# Fitting a nanobody to the helical face of a RelE/ParE family toxin

How can a binder cover greasy side chains when charged and polar ones lie right beside them? This site, on a type II toxin-antitoxin system RelE/ParE family toxin from Endozoicomonas, mixes all three kinds across a mostly helical surface. Hiding nonpolar atoms from water generally pays, while burying a polar group without a partner has a cost.

Target sequence: MGSVMSANYTVRQKAQEDVASIWLYTAGQWGEEQADRYLKKIRDKFEWLADNPRAGQRRKDIDPDIYGTPVGIHLILYDVIDEQPDIIAVIHQSSDVKNWLKAR

Starting nanobody (VHH) sequence: QVQLVETGGGLVQAGGSLRLSCATSGFTLRLYETGWYRQAPGKERELVASINFLDIPEYADSVKGRFTISRDNAKNTISLEMNSLKPDDTAVYYCNIKSYLNPDDNNWGQGTQVTVSS

Predicted complex (target, then binder):
């Protein structure tokens, strides 16, 4: 087993699409520098969750295993698998989370 | 206009090293998953390594610990550092750039030959 750089968290495909969409929207409204700063804020929160996987708010109103934590104007939805956060989605904080999960 | 150009291939002795580079233009790499694939004669093209916009890499089991993928968004390059090369690593290596937001936006370079002699 050689040296491999790996994340202490995983990011589901939907969450990757969410963050790409957020970057694109932010860049269109406020420019790429602002979008890069916001992307860094999101990435830093993912890294913080890797050190604090159960620090988010339990969202048992949706699913007993799902947590939520805010970042900027968005909500990170994740569960914990093998003591690591598994990022499910990054949605706007005004979103109706129950309807979002049902539509999936 | 978009372009992907691979460089850095060649002939190397087993145990040696090579560094592949993919120069890109016309891409906003933040919107793309990027990676390296390879194809040996008579085999299907297979993933070697990918790196997402969060700089999280994934590797094929056969290359873990020996290969390192990286990308530089400011220079628009994706790199593959290959160490401890084996004859089984002999293949044409292709750069791939695939949009997160548009599945039809999937782009391949022309490839660069890597040959590892025993």
């Amino acid at each position: 087993m050689g040296s491999v750089m790996s994340a202490n968290y995983t990011v589901r495909q939907k969450a990757q699409e969410d963050v790409a969409s957020i970057w694109l929207y932010t860049a269109g409204q406020w420019g790429e520098e602002q979008a890069d700063r916001y992307l860094k804020k999101i990435r830093d929160k993912f890294e913080w969750l890797a050190d604090n996987p159960r620090a988010g708010q339990r969202r048992k109103d949706i699913d007993p295993d799902i947590y939520g934590t805010p970042v900027g104007i968005h909500l990170i939805l994740y569960d914990v698998i093998d003591e690591q956060p598994d990022i499910i989605a990054v949605i706007h904080q005004s979103s109706d989370v129950k309807n979002w999960l049902k539509a999936r | 206009q978009v372009q992907l150009v691979e460089t850095g291939g060649g002939l190397v002795q087993a145990g040696g090293s090579l560094r592949l580079s993919c120069a890109t233009s016309g891409f906003t790499l933040r919107l793309y998953e990027t990676g390296w694939y390879r194809q040996a004669p008579g085999k299907e093209r297979e993933l070697v390594a990918s790196i997402n916009f969060l700089d999280i890499p994934e590797y094929a089991d056969s290359v873990k610990g020996r290969f390192t993928i990286s990308r530089d968004n400011a220079k628009n390059t994706i790199s593959l550092e290959m160490n401890s090369l084996k004859p089984d690593d002999t293949a044409v290596y292709y750069c791939n750039i695939k949009s997160y937001l548009n599945p039809d936006d999937n782009n391949w370079g022309q490839g660069t030959q890597v040959t590892v002699s025993s």

All structures and binding effects here are computed, not measured. Residues are numbered sequentially along each chain, without an antibody numbering scheme. Each design is made from, and compared with, the best so far, called the parent. Mutations are always in the binder.

## T28→F/Y100→N

Binder T28, in CDR1, rests against target W23, while Y100, in CDR3, lies on target Q16 and A20. What happens when the first gains an aromatic ring and the second gives one up?

The design scores below the parent and is set aside. It has no reliable modelled placement on the target, so contacts cannot explain the result, and neither mutation can be singled out.

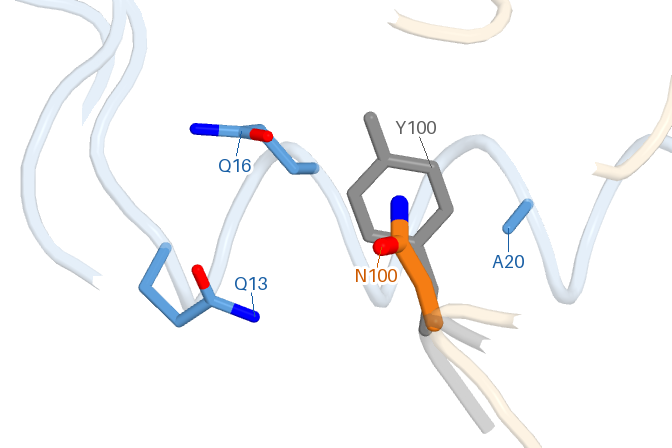
Y100→N near target Q13, Q16 and A20, with the old side chain gray, the new one orange and target residues blue. Dashes in these pictures mark polar contacts in a single prediction; the discussion ignores those that don't recur across predictions.

## T28→W

The small, polar T28 touches target W23. How does a tryptophan fare in its place?

Predicted affinity increases, and this design becomes the parent. W28 keeps the contact with target W23, extends to L24, A27 and E32, and hydrogen-bonds to E32. Binder R30 also picks up target L39. The broad indole probably helps by covering helix surface beyond threonine's reach while offering a donor to the carboxylate.

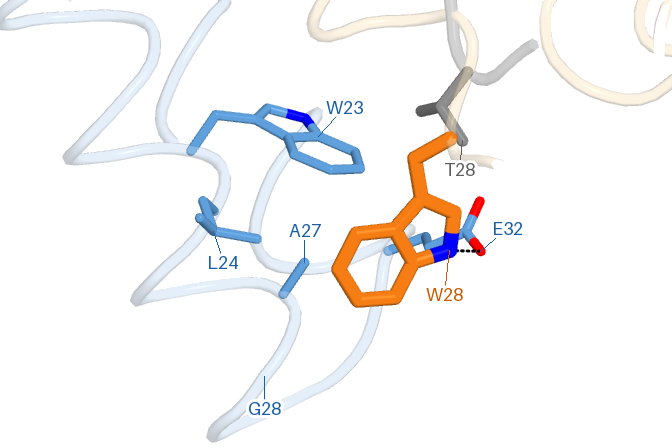
T28→W beside target W23, L24, A27, G28 and E32.

## N52→Y/Y100→L

N52, in CDR2, contacts target V4, and Y100 covers target Q16 and A20. Do a ring at the first position and an aliphatic chain at the second suit these neighbours?

The design is expected to be a much weaker binder, so the parent stays. No dependable bound structure emerges. Crowding at 52 and a poorer fit at 100 are both possible, but the pair cannot separate them.

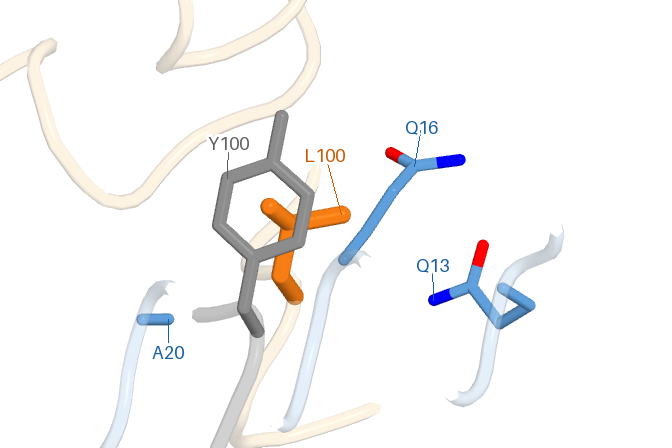
Y100→L with target Q13, Q16 and A20.

## L31→K

L31, in CDR1, sits among target A20, W23 and L24. Can lysine, a long hydrocarbon chain with a charged tip, take over?

Predicted affinity decreases sharply, and leucine is retained. K31 touches only target L24, and contacts rearrange in the other loops: binder F53 and Y100, for example, both lose their packing against target Q16. The likely trouble is that this nonpolar patch offers a charge nothing in return for the water it must shed.

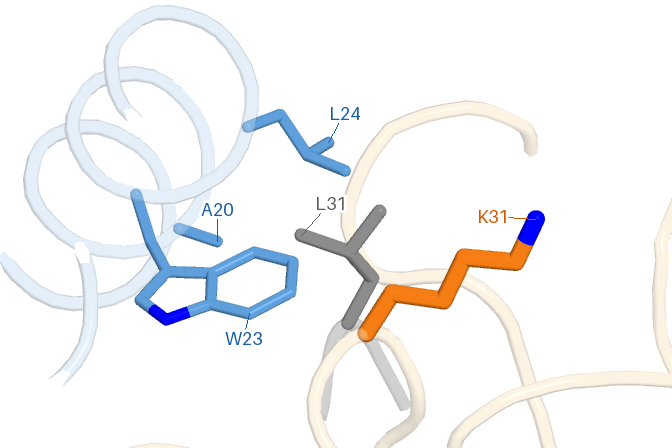
L31→K among target A20, W23 and L24.

## Y100→V

Y100 lays a large ring against target Q16 and A20. What does shrinking it to valine do?

The design scores about level with the parent, which keeps its place. V100 meets target Q16, E17 and A20. Binder F53, L54 and L101 gain contacts, while R30 loses its salt bridge to target D36. These changes may roughly cancel, and in this parent a ring at 100 seems dispensable.

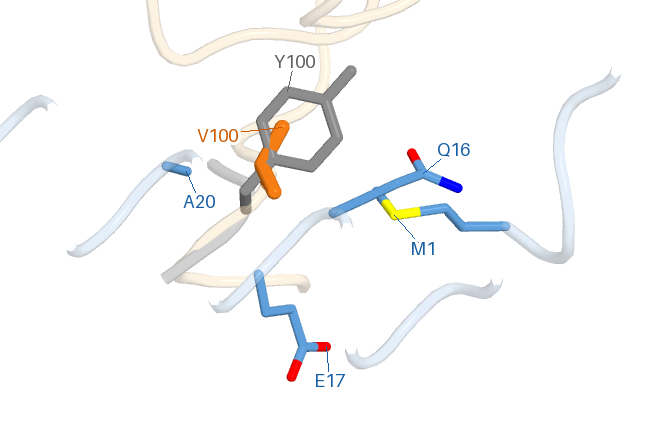
Y100→V near target M1, Q16, E17 and A20.

## I56→L

I56, in CDR2, only grazes target V4, M5, S6 and Y9. Does it matter where its side chain branches?

Predicted affinity is essentially unchanged, and isoleucine stays. L56 brushes target V4, S6 and Y9 just as lightly. Such loose contact with a target loop probably does little to distinguish the two isomers.

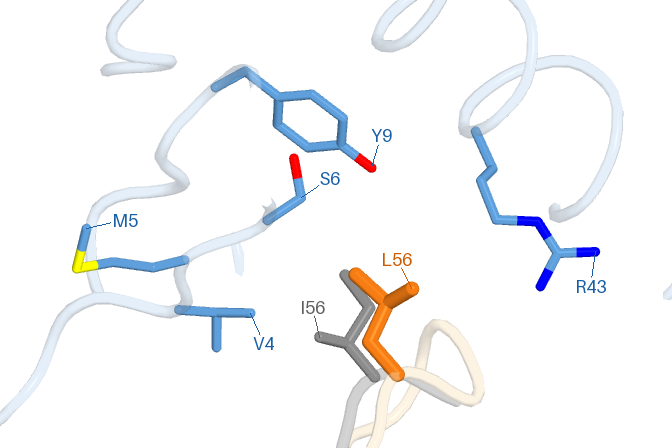
I56→L alongside target V4, M5, S6, Y9 and R43.

## L54→Q/L101→F

L54, in CDR2, presses against target R43 and F46 and makes a backbone hydrogen bond to R43. L101, in CDR3, contacts target A20, S21 and L24. What follows when one leucine turns polar and the other aromatic?

The pair underperforms badly in silico and is dropped. Its bound arrangement is too uncertain to interpret. Glutamine may be a poor neighbour for target F46, or phenylalanine may crowd the helix, but either explanation is a guess.

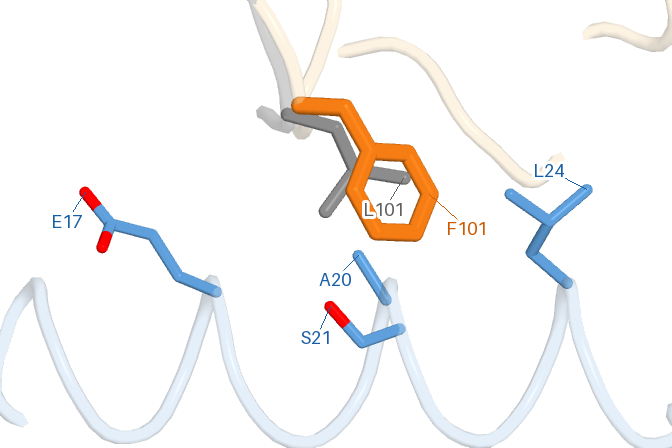
L101→F, with the variant laid onto the parent's pose, near target E17, A20, S21 and L24.

## L54→V

Here L54, the neighbour of target R43 and F46, changes alone and stays hydrophobic. Is valine interchangeable with leucine?

This design scores far below the parent, so L54 remains. No convincing complex is modelled, which leaves the reason to inference. Valine is shorter and branches closer to the backbone, suggesting that the position needs leucine's reach or shape as well as its greasiness.

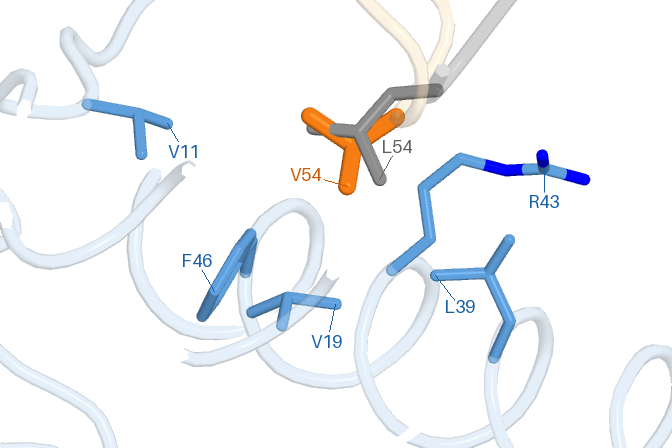
L54→V with target V11, V19, L39, R43 and F46.

## L31→W

L31 touches the nonpolar target residues A20, W23 and L24. How does that patch receive a much larger, mostly nonpolar side chain?

A far weaker binder is expected, and the mutation is discarded. The nanobody's position on the target becomes uncertain. Plausibly, the space that accommodates leucine cannot take a rigid double ring.

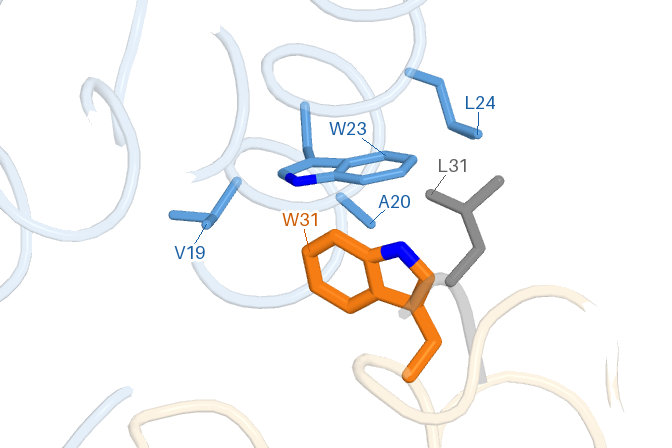
L31→W beside target V19, A20, W23 and L24.

## F53→Y

F53, in CDR2, lies against target Q16, V19 and L39. What difference does a hydroxyl on its ring make?

Predicted affinity decreases steeply, leaving the parent in place. There is no trustworthy bound structure to inspect. The hydroxyl may lengthen an already bulky side chain too far, or lack a partner near target V19 and L39.

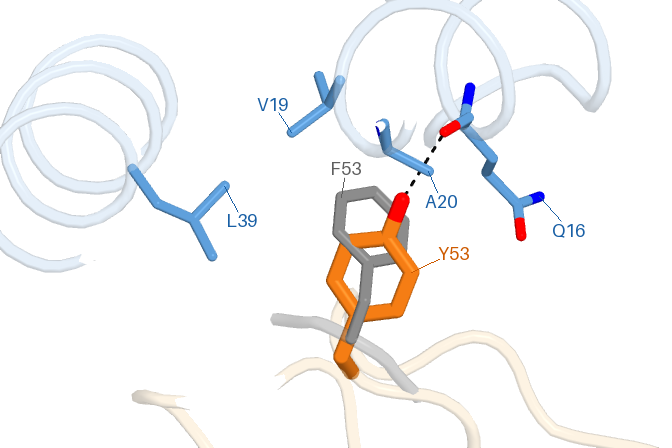
F53→Y among target Q16, V19, A20 and L39.

## W28→F/F53→L

W28 spans target W23, L24, A27 and E32, with a hydrogen bond to E32, and F53 meets target Q16, V19 and L39. What comes of making both smaller?

The design outperforms the parent in silico, and both mutations carry forward. F28 touches target W23 and E32 without the hydrogen bond. L53 keeps target Q16 and V19 and trades L39 for A20. Binder L54 also gains target V11, and Y100 gains target E17. Less bulk may let the loops settle better, though neither mutation can take the credit alone.

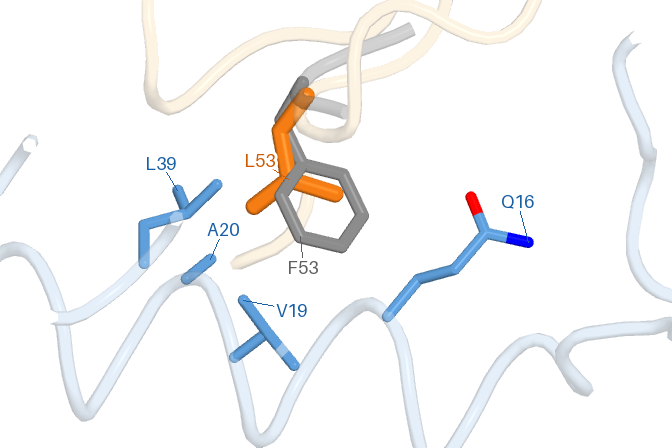
F53→L with target Q16, V19, A20 and L39.

## P57→A

P57, in CDR2, makes only glancing contact with target V4 and M5, and its ring restrains the backbone. What happens when alanine replaces it?

The two designs perform about equally in silico, and proline is kept. A57 has no persistent contact with the target, and binder L54 loses a contact with target L39. Neither proline's stiffness nor its light touch appears to contribute much.

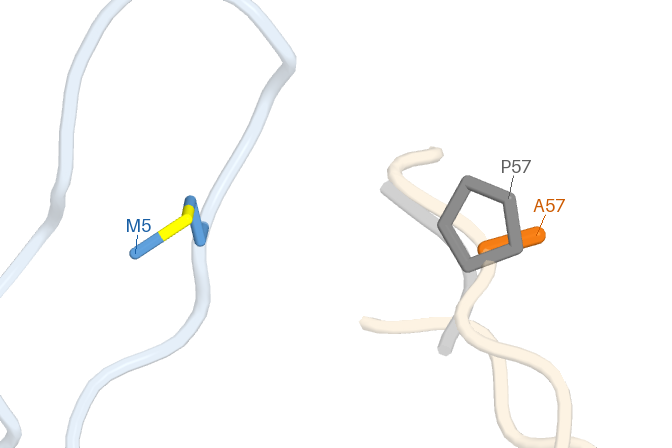
P57→A near target M5.

## L53→V

L53 contacts target Q16, V19 and A20. How does the interface respond to a side chain one carbon smaller?

The design is expected to be a stronger binder and becomes the parent. V53 touches the same target residues, so the contacts do not explain the gain. A compact side chain with fewer conformations may fit the helix with less strain, or give up less freedom on binding.

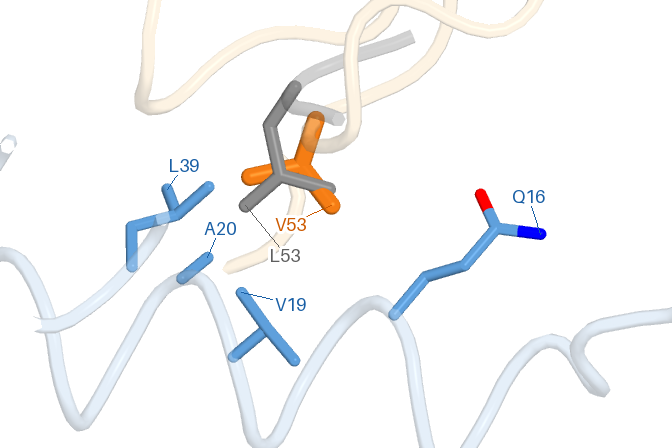
L53→V beside target Q16, V19, A20 and L39.

## D55→Y

D55, in CDR2, just skims target R43. What does a large neutral ring do in place of this small acid?

It scores far below the parent and is not adopted. Y55 finds no lasting target contact, and the nanobody shifts. Binder R30 loses target L39, V53 loses target A20, and Y100 loses target E17. Aspartate may support the loop's shape or complement the nearby arginine's charge, or tyrosine may simply not fit.

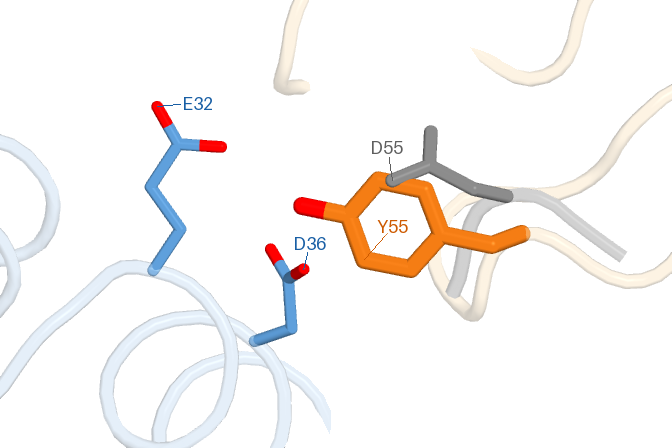
D55→Y, with the old binder laid onto the new pose, near target E32 and D36.

## L31→T

L31 still rests on target A20, W23 and L24. How does the smaller, partly polar threonine compare?

Predicted affinity holds about steady, and the parent keeps leucine. T31 contacts target W23 and L24 but not A20, while binder F28 gains target L24, perhaps compensating. Set beside lysine and tryptophan, threonine suggests that modest size and lack of charge matter more here than leucine itself.

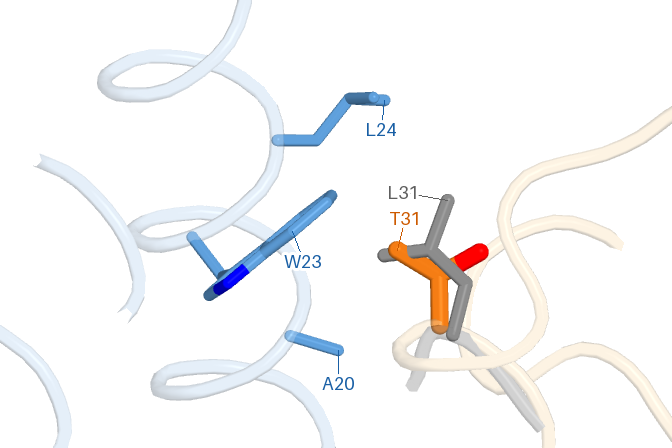
L31→T among target A20, W23 and L24.

## I56→L with F28 and V53 in place

In the current parent, I56 leans on target Y9. Does leucine behave differently in this setting?

Again it scores about the same as the parent, and I56 stays. L56 also rests on target Y9, whose ring seems to accept either branching pattern.

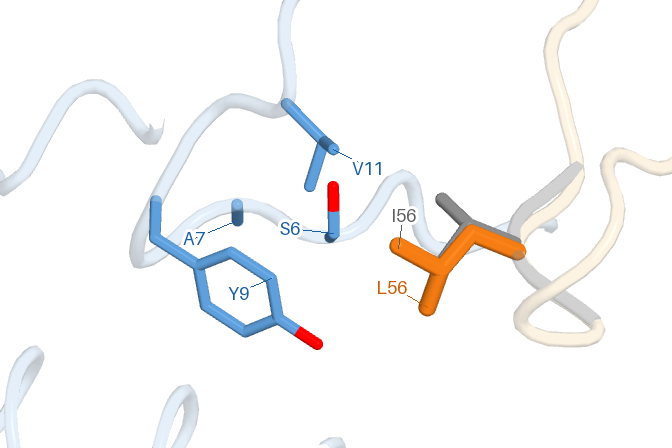
I56→L alongside target S6, A7, Y9 and V11.

## L54→P/D55→R

L54 now contacts target V11, V19 and F46 and retains its backbone hydrogen bond to target R43, which D55 lightly touches. What results from a proline followed by a reversed charge?

Predicted affinity decreases greatly, and neither mutation is kept. The nanobody binds the modelled target in a different arrangement, with P54 grazing target D36 and R55 forming salt bridges to target E32 and D36. These bridges apparently cannot replace the original packing, although the two mutations' effects cannot be told apart.

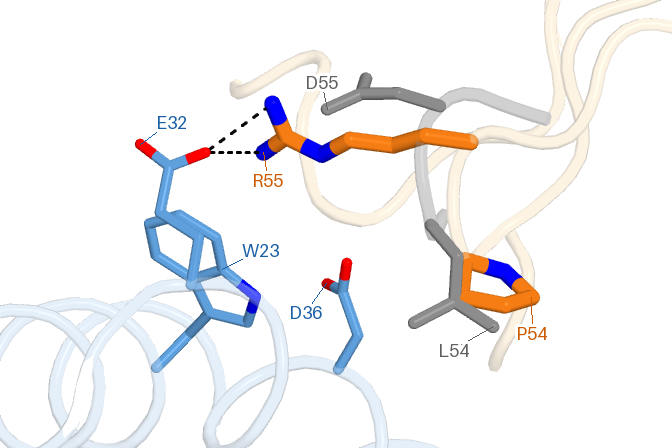
L54→P/D55→R, with the old binder laid onto the new pose, near target W23, E32 and D36.

## Y100→F

In this parent, Y100 covers target Q16, E17 and A20 and hydrogen-bonds to Q16. What happens if the ring stays and its hydroxyl goes?

The design underperforms by a wide margin in silico, so tyrosine remains. F100 keeps target Q16 and A20 but loses E17 and the hydrogen bond, and binder L101 loses target L24. A ring here probably needs its polar tip to suit these neighbours. Valine's earlier neutral result involves a smaller side chain and a parent without that hydrogen bond.

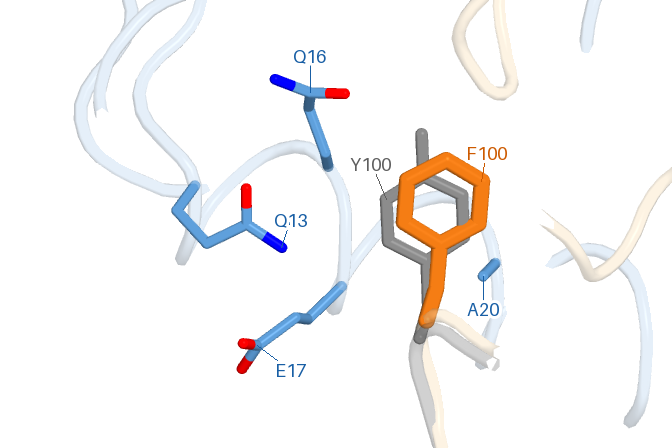
Y100→F with target Q13, Q16, E17 and A20.

## T28→F/F53→V: the overall best design

The best design is the one produced by L53→V. It differs from the start by T28→F/F53→V, is expected to be a much stronger binder, and has a confidently predicted interface.

Final sequence: QVQLVETGGGLVQAGGSLRLSCATSGFFLRLYETGWYRQAPGKERELVASINVLDIPEYADSVKGRFTISRDNAKNTISLEMNSLKPDDTAVYYCNIKSYLNPDDNNWGQGTQVTVSS

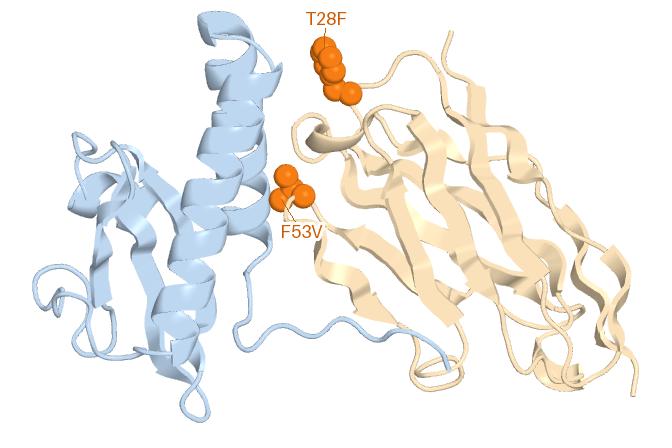
The whole final complex, with the target pale blue, the binder pale orange and the changed side chains, F28 and V53, as orange spheres.

## What does this target want from a binder?

The predictions favor closely fitted nonpolar side chains along the target helix that carries V19, A20, W23 and L24. In CDR1, that means an aromatic residue at 28 against target W23 and a modest, uncharged one at 31, where leucine and threonine both serve. Binder R30 lies on target W23 and L39 but is never varied.

In CDR2, they favor a compact valine at 53 against target Q16, V19 and A20, and leucine at 54, reaching target V11, V19 and F46 with a backbone hydrogen bond to R43. Aspartate is worth keeping at 55 despite its slight contact. Positions 56 and 57 tolerate the mild changes tried.

In CDR3, they favor tyrosine at 100, hydrogen-bonded to target Q16 in the final design. Binder L101 covers target A20, S21 and L24, though it is never tested alone.

The predictions argue against lysine's charge or tryptophan's bulk at 31, tyrosine at 53 or 55, a shorter side chain at 54, and a ring stripped of its hydroxyl at 100.